# Minibinder interactions with a MarR family regulator

The target is an EPS-associated transcriptional regulator of the MarR family, from a Gammaproteobacteria bacterium. The binding site spans helical surfaces, neighbouring loops and a pair of strands, where a 94-residue minibinder is modelled to dock mainly through its third and fourth helices and the loop between them. Every structure and outcome described here is a computational prediction, with no experimental measurement behind it.

Target sequence: MNDKTKIDIETKFKVLDVISKSDISNQRSIADQTKFSLGKVNYVVNQLIEVGFLKFENFKNAKNKKNYAYILTPSGLSEKLKITQSFIERKEKEYEALKTEIEALKAEEDKNNLF

Starting binder sequence: MEEQAEELLDAMRKAKGDEDKQADVIYDFLKKNGYGDLSEKIFEDLAYFTMQFIEDYLEFEEKDEADYSDEEFLESLFFFMKKFAEQLEEEEAQ

Predicted structure:
């Protein structure tokens, strides 16, 4: 039986991001936009509600029929922003490591060129 | 509870295309599962949510695009029903 309490950070971000950018986000629309299966979306949304990052919004559509959607809570938006910052920091570290490696290779090349 | 839940999906499949009959199935299910004492507004909101949640699953199942079982879906349904009902009661109390 799989451990349903752990969601990788990219999956969590994709779902939070889709919900934050959509006017109406039910599980069907989230699956369509993320390209995740309905079962995966169901599991992820379940976990995000459990930890308090999502809540329901009940509304009436243009035909005055009730509908539902998921929206980010304030803590859900904060979580999305924290993940965004974490991605930026990781990419910056990767960039600096590559820059240092390139500089070392160039220095070695210069030594070889001095004969 | 497990037996009532499996009967729910079977009844909804049999009532496909008949929204009034599907609504009756959902109302009976909610009353049997302890939601009958909610205010009329909350009861109707929960019923509408539950019907839409089931319809989405059944549509994916018909297209062979559902990747979870009836049992897994029903477990999830009970979780979402409880959470939505709790949110609606909290909002009404404000």
């Amino acid at each position: 039986m799989n451990d349903k309490t752990k969601i990788d950070i990219e999956t969590k971000f994709k779902v939070l991001d889709v919900i934050s950018k959509s006017d109406i986000s039910n599980q069907r629309s989230i699956a369509d936009q993320t390209k995740f299966s309905l079962g995966k979306v169901n599991y992820v949304v379940n976990q995000l509600i459990e930890v308090g990052f999502l809540k329901f919004e009940n509304f009436k559509n243009a035909k005055n029929k009730k509908n539902y959607a998921y929206i980010l809570t304030p803590s859900g938006l904060s979580e999305k922003l924290k993940i965004t910052q974490s991605f930026i920091e990781r990419k910056e570290k990767e960039y600096e490591a590559l820059k240092t490696e390139i500089e070392a290779l160039k220095a070695e090349e210069d030594k070889n060129n001095l004969f | 509870m497990e037996e009532q839940a499996e009967e729910l999906l079977d009844a909804m499949r049999k009532a496909k295309g008949d929204e009034d009959k599907q609504a009756d199935v959902i109302y009976d299910f909610l009353k049997k599962n302890g939601y009958g004492d909610l205010s009329e507004k909350i009861f109707e909101d929960l019923a509408y949510f539950t019907m839409q949640f089931i319809e989405d699953y059944l549509e994916f199942e018909e297209k062979d695009e559902a990747d979870y079982s009836d049992e897994e879906f029903l477990e999830s349904l009970f979780f979402f029903m409880k959470k939505f009902a709790e949110q609606l009661e909290e909002e009404e109390a404000q």

Each variant makes one swap in the binder and is compared with the incumbent, the best design up to that point.

## The strand face and the arginine patch

Y48S, in the third helix, is expected to enhance affinity. The tyrosine lies against target K66, whereas the serine holds no lasting contact, and binder K41 now comes close to the like-charged K66. These contacts do not explain the gain, although the bulky ring may have crowded this edge of the interface. The variant becomes the incumbent.

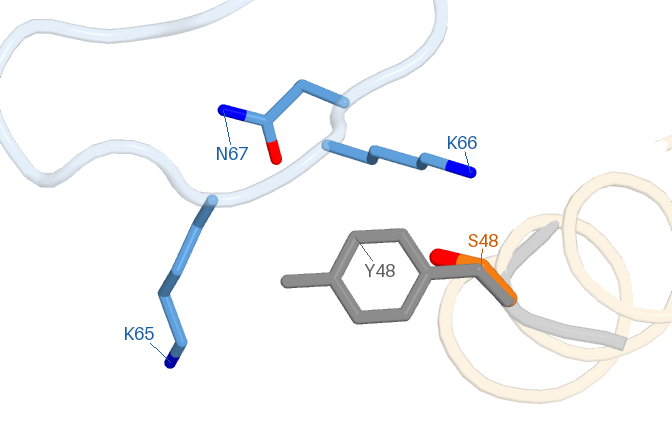
Y48S beside target K65, K66 and N67, with the old side chain gray, the new one orange and target residues blue. These views use one predicted model apiece and draw its polar contacts as dashes; the description keeps to bonds found in a majority of the models.

Q87E, in the fourth helix, is expected to reduce affinity sharply. Glutamine rests on target F56 and hydrogen-bonds to its backbone; glutamate does both and also touches target K55. Binder S48 and F60 gain contacts, while binder K83 loses its packing on F56. With so much preserved, the added charge is a possible cause, and the glutamine stays.

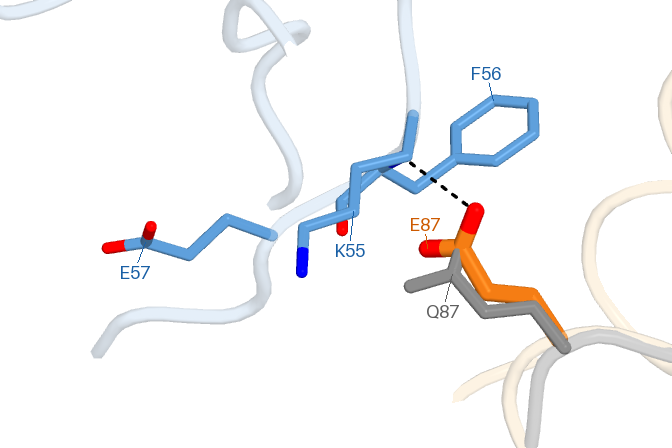
Q87E with target K55, F56 and E57.

With E59D, in the third helix, affinity is expected to stay about the same. The shorter acid forms the same salt bridge with target R28, so either length appears to reach. The incumbent keeps its glutamate.

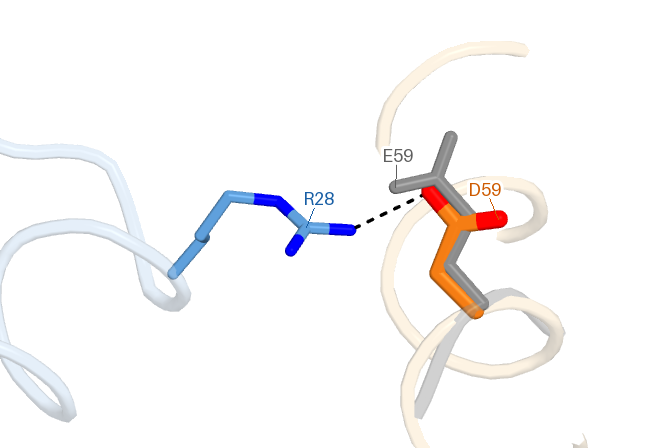
E59D with target R28.

Q87A is expected to reduce affinity and is not adopted. Alanine only grazes target F56, and its methyl group cannot replace the glutamine's hydrogen bond to the backbone. The position seems to need a side chain long and polar enough to engage the strand.

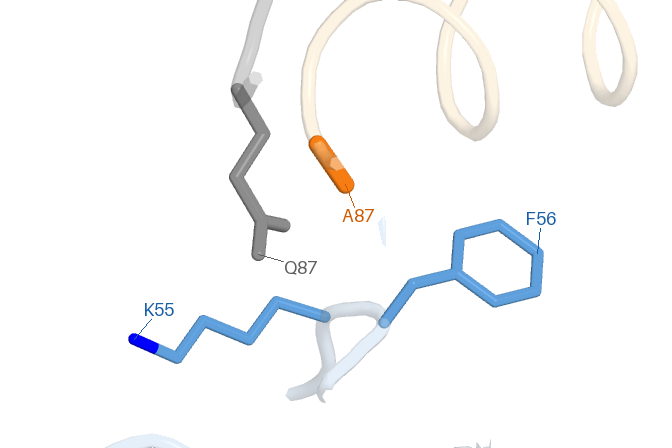
Q87A with target K55 and F56.

## The hydrophobic patch and its margins

A large reduction in affinity is expected from K83P, which is discarded. The lysine lies across target I49 and F56, a role suited to its long hydrocarbon stem. With proline, no reliable docked arrangement emerges. Proline lacks both that reach and a backbone NH, so it probably distorts the fourth helix as well as removing the contact.

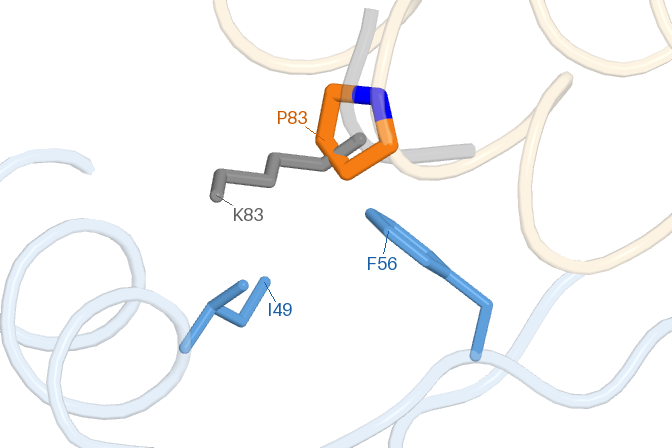
K83P with target I49 and F56.

F49I, in the third helix, is expected to reduce affinity. Phenylalanine sits against the target's F56 and Y68 rings; isoleucine keeps Y68 and touches N67 but loses F56. Binder S48 and F53 add contacts, yet binder F80 comes away from target V45, N46 and I49. The phenyl ring, which is retained, may help seat both helices on the target.

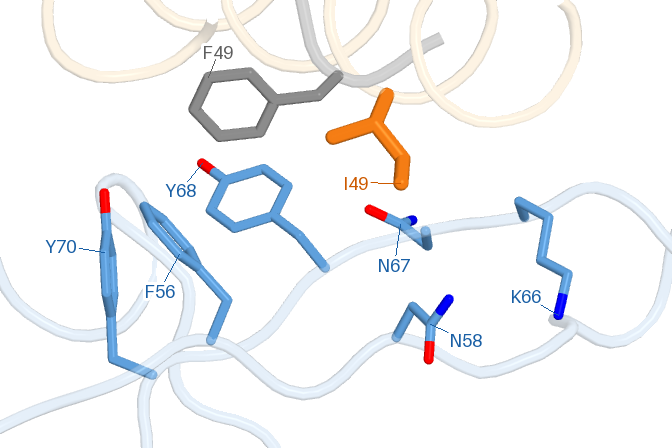
F49I with target F56, N58, K66, N67, Y68 and Y70.

F79A is expected to reduce affinity severely, so the phenylalanine remains. From the fourth helix, its ring covers target N46, I49 and E50. The alanine variant yields no trustworthy model of the complex, which suggests that this broad contact is an anchor.

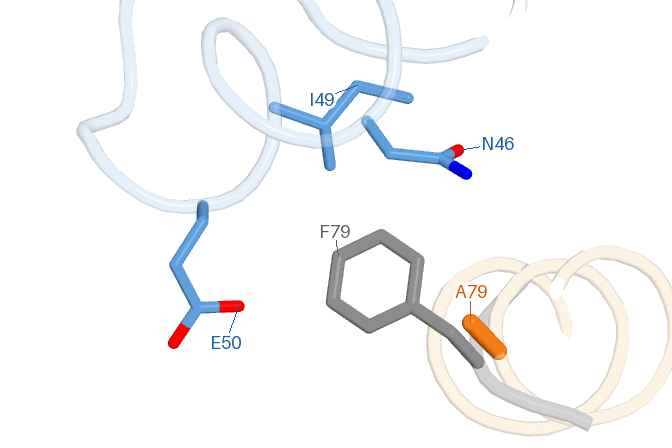
F79A with target N46, I49 and E50.

For D67L, in the connecting loop, the expected reduction in affinity is also large. Aspartate hydrogen-bonds to target S37 and to the backbone of G39, while leucine merely leans on S37 and L38. A new salt bridge between binder K83 and target E50 does not make up the difference. This spot appears to need a hydrogen-bond acceptor, and the aspartate is kept.

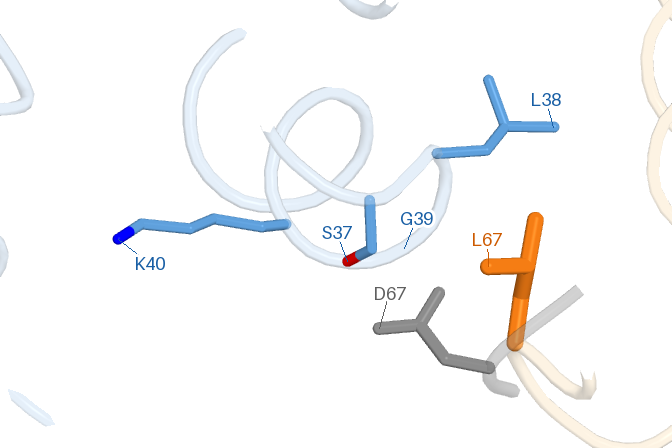
D67L with target S37, L38, G39 and K40.

Q87R is expected to reduce affinity steeply and is rejected. Where glutamine engages the ring and backbone of target F56, arginine leaves the binder without a dependable placement. Both charged replacements fare worse than alanine, suggesting that this stretch of strand, with K55 and E57 on either side of F56, suits a neutral amide.

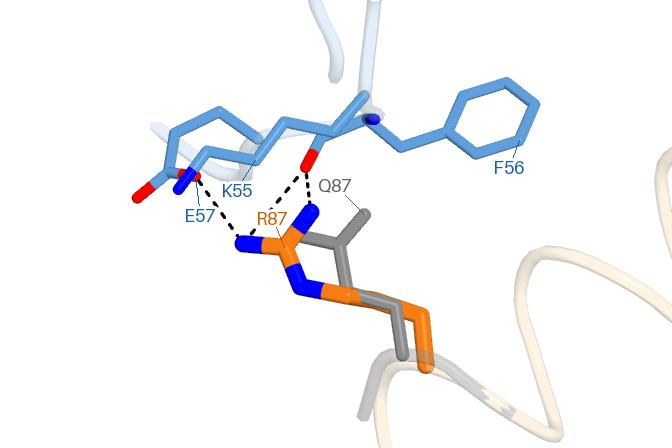
Q87R with target K55, F56 and E57.

F49Y is expected to reduce affinity. Tyrosine hydrogen-bonds to target N58 and lies against N58, K66, N67 and Y68, but gives up the phenylalanine's contact with F56. Binder F53, E59 and S76 gain contacts, while binder F80 again loses target V45, N46 and I49. Both replacements at position 49 share these losses, so the original ring's fit against F56 probably matters more than extra contacts nearby. The incumbent stands.

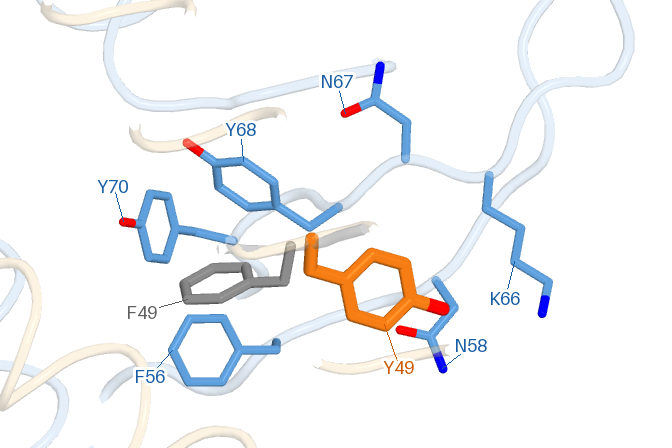
F49Y with target F56, N58, K66, N67, Y68 and Y70.

## The target's helical face

D56V, in the third helix, is expected to leave affinity essentially unchanged. It trades a salt bridge with target R28 for nonpolar contact with R28 and L38. The packing may offset the lost charge pair, particularly as binder E59 still pairs with the arginine. The aspartate stays.

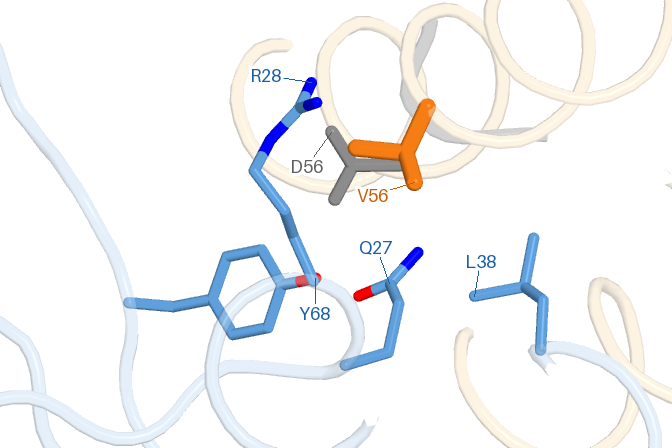
D56V with target Q27, R28, L38 and Y68.

Y68M, in the binder's loop, is expected to enhance affinity. The tyrosine touches target L38, G39 and N42, and methionine only G39. Around it, binder Y57 reaches target L38, binder F60 reaches target A31, and binder S48 hydrogen-bonds to the backbone of target K66, although binder D67 loses its bond to the G39 backbone. A slimmer, flexible side chain may let the third helix settle closer. This variant is the new incumbent, carrying Y48S + Y68M.

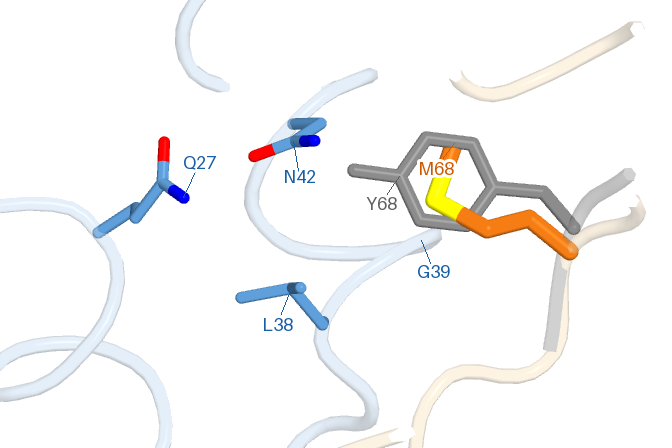
Y68M with target Q27, L38, G39 and N42.

Repeated on this background, E59D is again expected to make little difference to affinity. The salt bridge with target R28 persists, and binder Q52 picks up a contact with target N67. The swap is not carried forward.

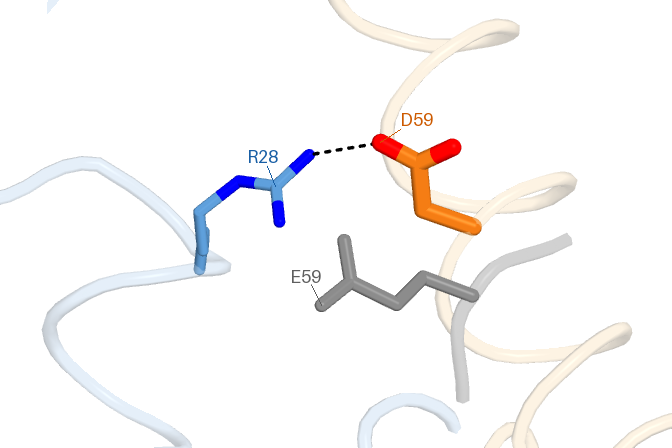
E59D with target R28.

F80Q, in the fourth helix, is expected to enhance affinity. Phenylalanine contacts target N42, V45, N46, I49, F56 and Y70. Glutamine lets go of N42 and V45, keeps the packing on I49, F56 and Y70, and hydrogen-bonds to N46 and Y70. Binder M68 now reaches target N42, and binder D45 gains a hydrogen bond and packing with target N58 while ceasing to pack against K66. The pocket has polar groups in its lining, which an amide can probably satisfy better than a phenyl ring. The incumbent becomes Y48S + Y68M + F80Q.

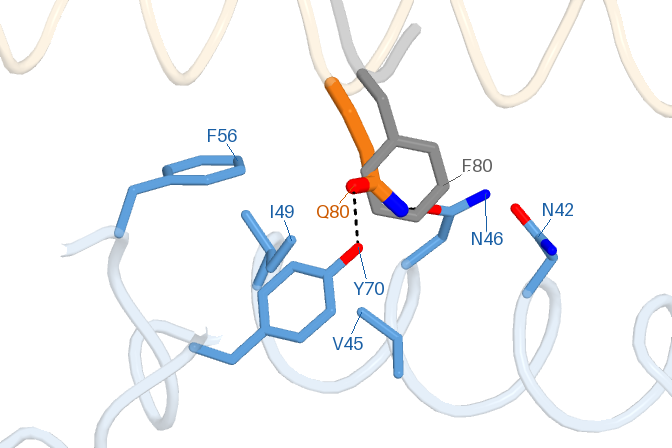
F80Q with target N42, V45, N46, I49, F56 and Y70.

## Positions outside the contact surface

No appreciable change in affinity is expected from D70R, in the fourth helix. Neither side chain engages the target consistently, which may be why reversing the charge matters little. Binder D45 and S76 lose some packing, and binder K63 moves away from the like-charged target R28. The incumbent is unchanged.

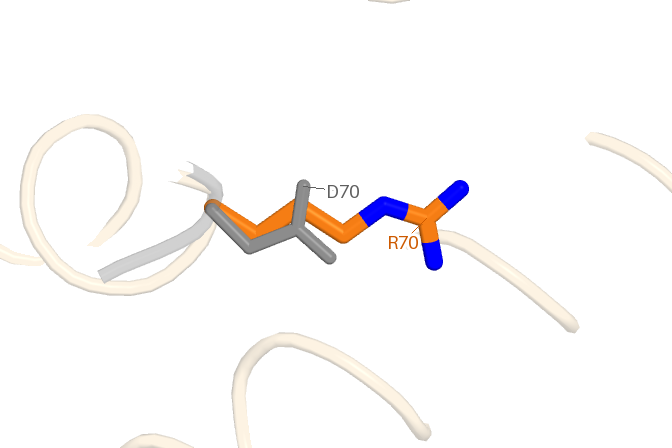
D70R, with no target residue near enough to be drawn.

V25L is expected to be neutral for affinity and is not kept. This second-helix position makes no sustained target contact with either residue, and the accompanying loss of packing between binder S76 and target N42 has no evident cost.

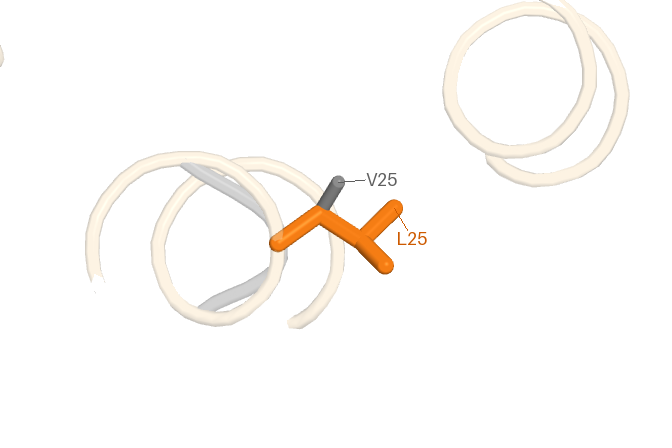
V25L, with no target residue in drawing range.

K82E is expected to leave affinity much as it is. Although it lies in the fourth helix among interface residues, neither lysine nor glutamate holds a contact with the target. The lysine remains.

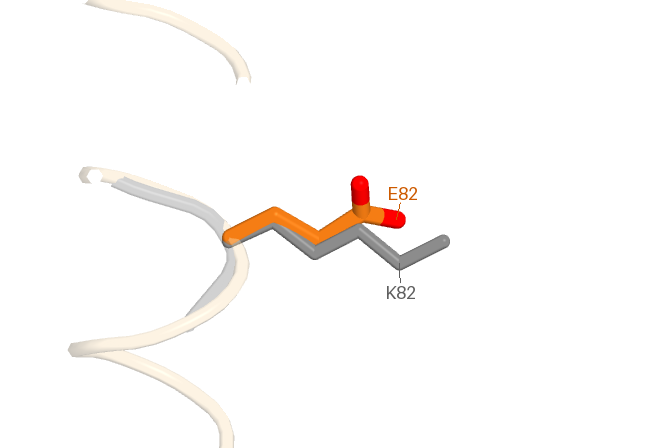
K82E, with no target residue close enough to show.

With D64G, expected affinity is likewise about level. This loop position has no stable target contact before or after, and glycine's extra flexibility brings no apparent benefit. The aspartate is retained.

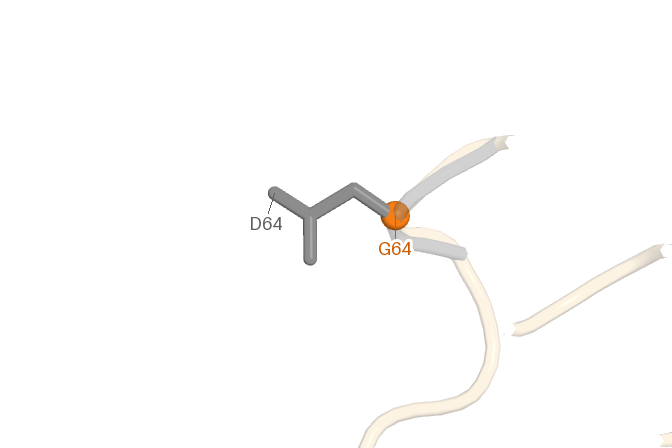
D64G, with no target residue nearby to draw.

## The complete interface

The best design is Y48S + Y68M + F80Q. It has a confidently modelled interface and is expected to enhance affinity substantially over the starting binder.

Final binder sequence: MEEQAEELLDAMRKAKGDEDKQADVIYDFLKKNGYGDLSEKIFEDLASFTMQFIEDYLEFEEKDEADMSDEEFLESLFFQMKKFAEQLEEEEAQ

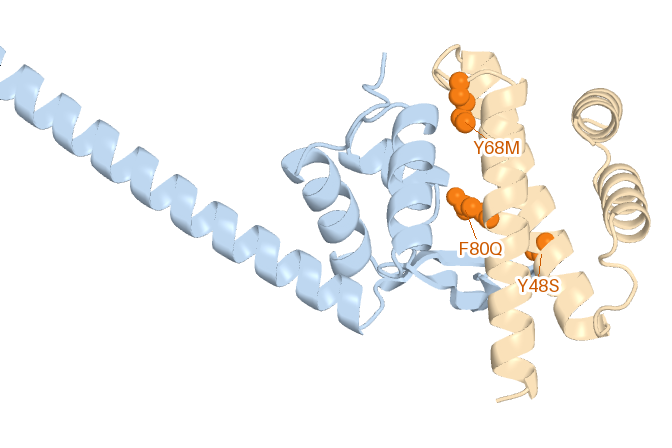
The final complex, with the target pale blue, the binder pale orange and the side chains that differ from the start shown as orange spheres.

The predictions favor a binder that covers the target's I49 and F56 patch and pairs with the polar groups around it. On the binder, that means phenylalanine at 49 against target F56 and Y68, a large side chain such as phenylalanine at 79 over target I49, and a long, helix-compatible residue such as lysine at 83. Glutamine is favored at 80, where it bonds to target N46 and Y70, and at 87, where it bonds to the F56 backbone. In the loop, aspartate at 67 supplies an acceptor for target S37.

Less bulk is favored at binder positions 48 and 68, where serine and methionine improve on tyrosine. Near target R28 there is latitude, with either acid serving at 59 and valine tolerated at 56, while the swaps tried at 25, 64, 70 and 82 make little difference. The predictions argue against charge or truncation at 87, proline at 83, alanine at 79, leucine at 67, and replacements at 49 that give up contact with target F56.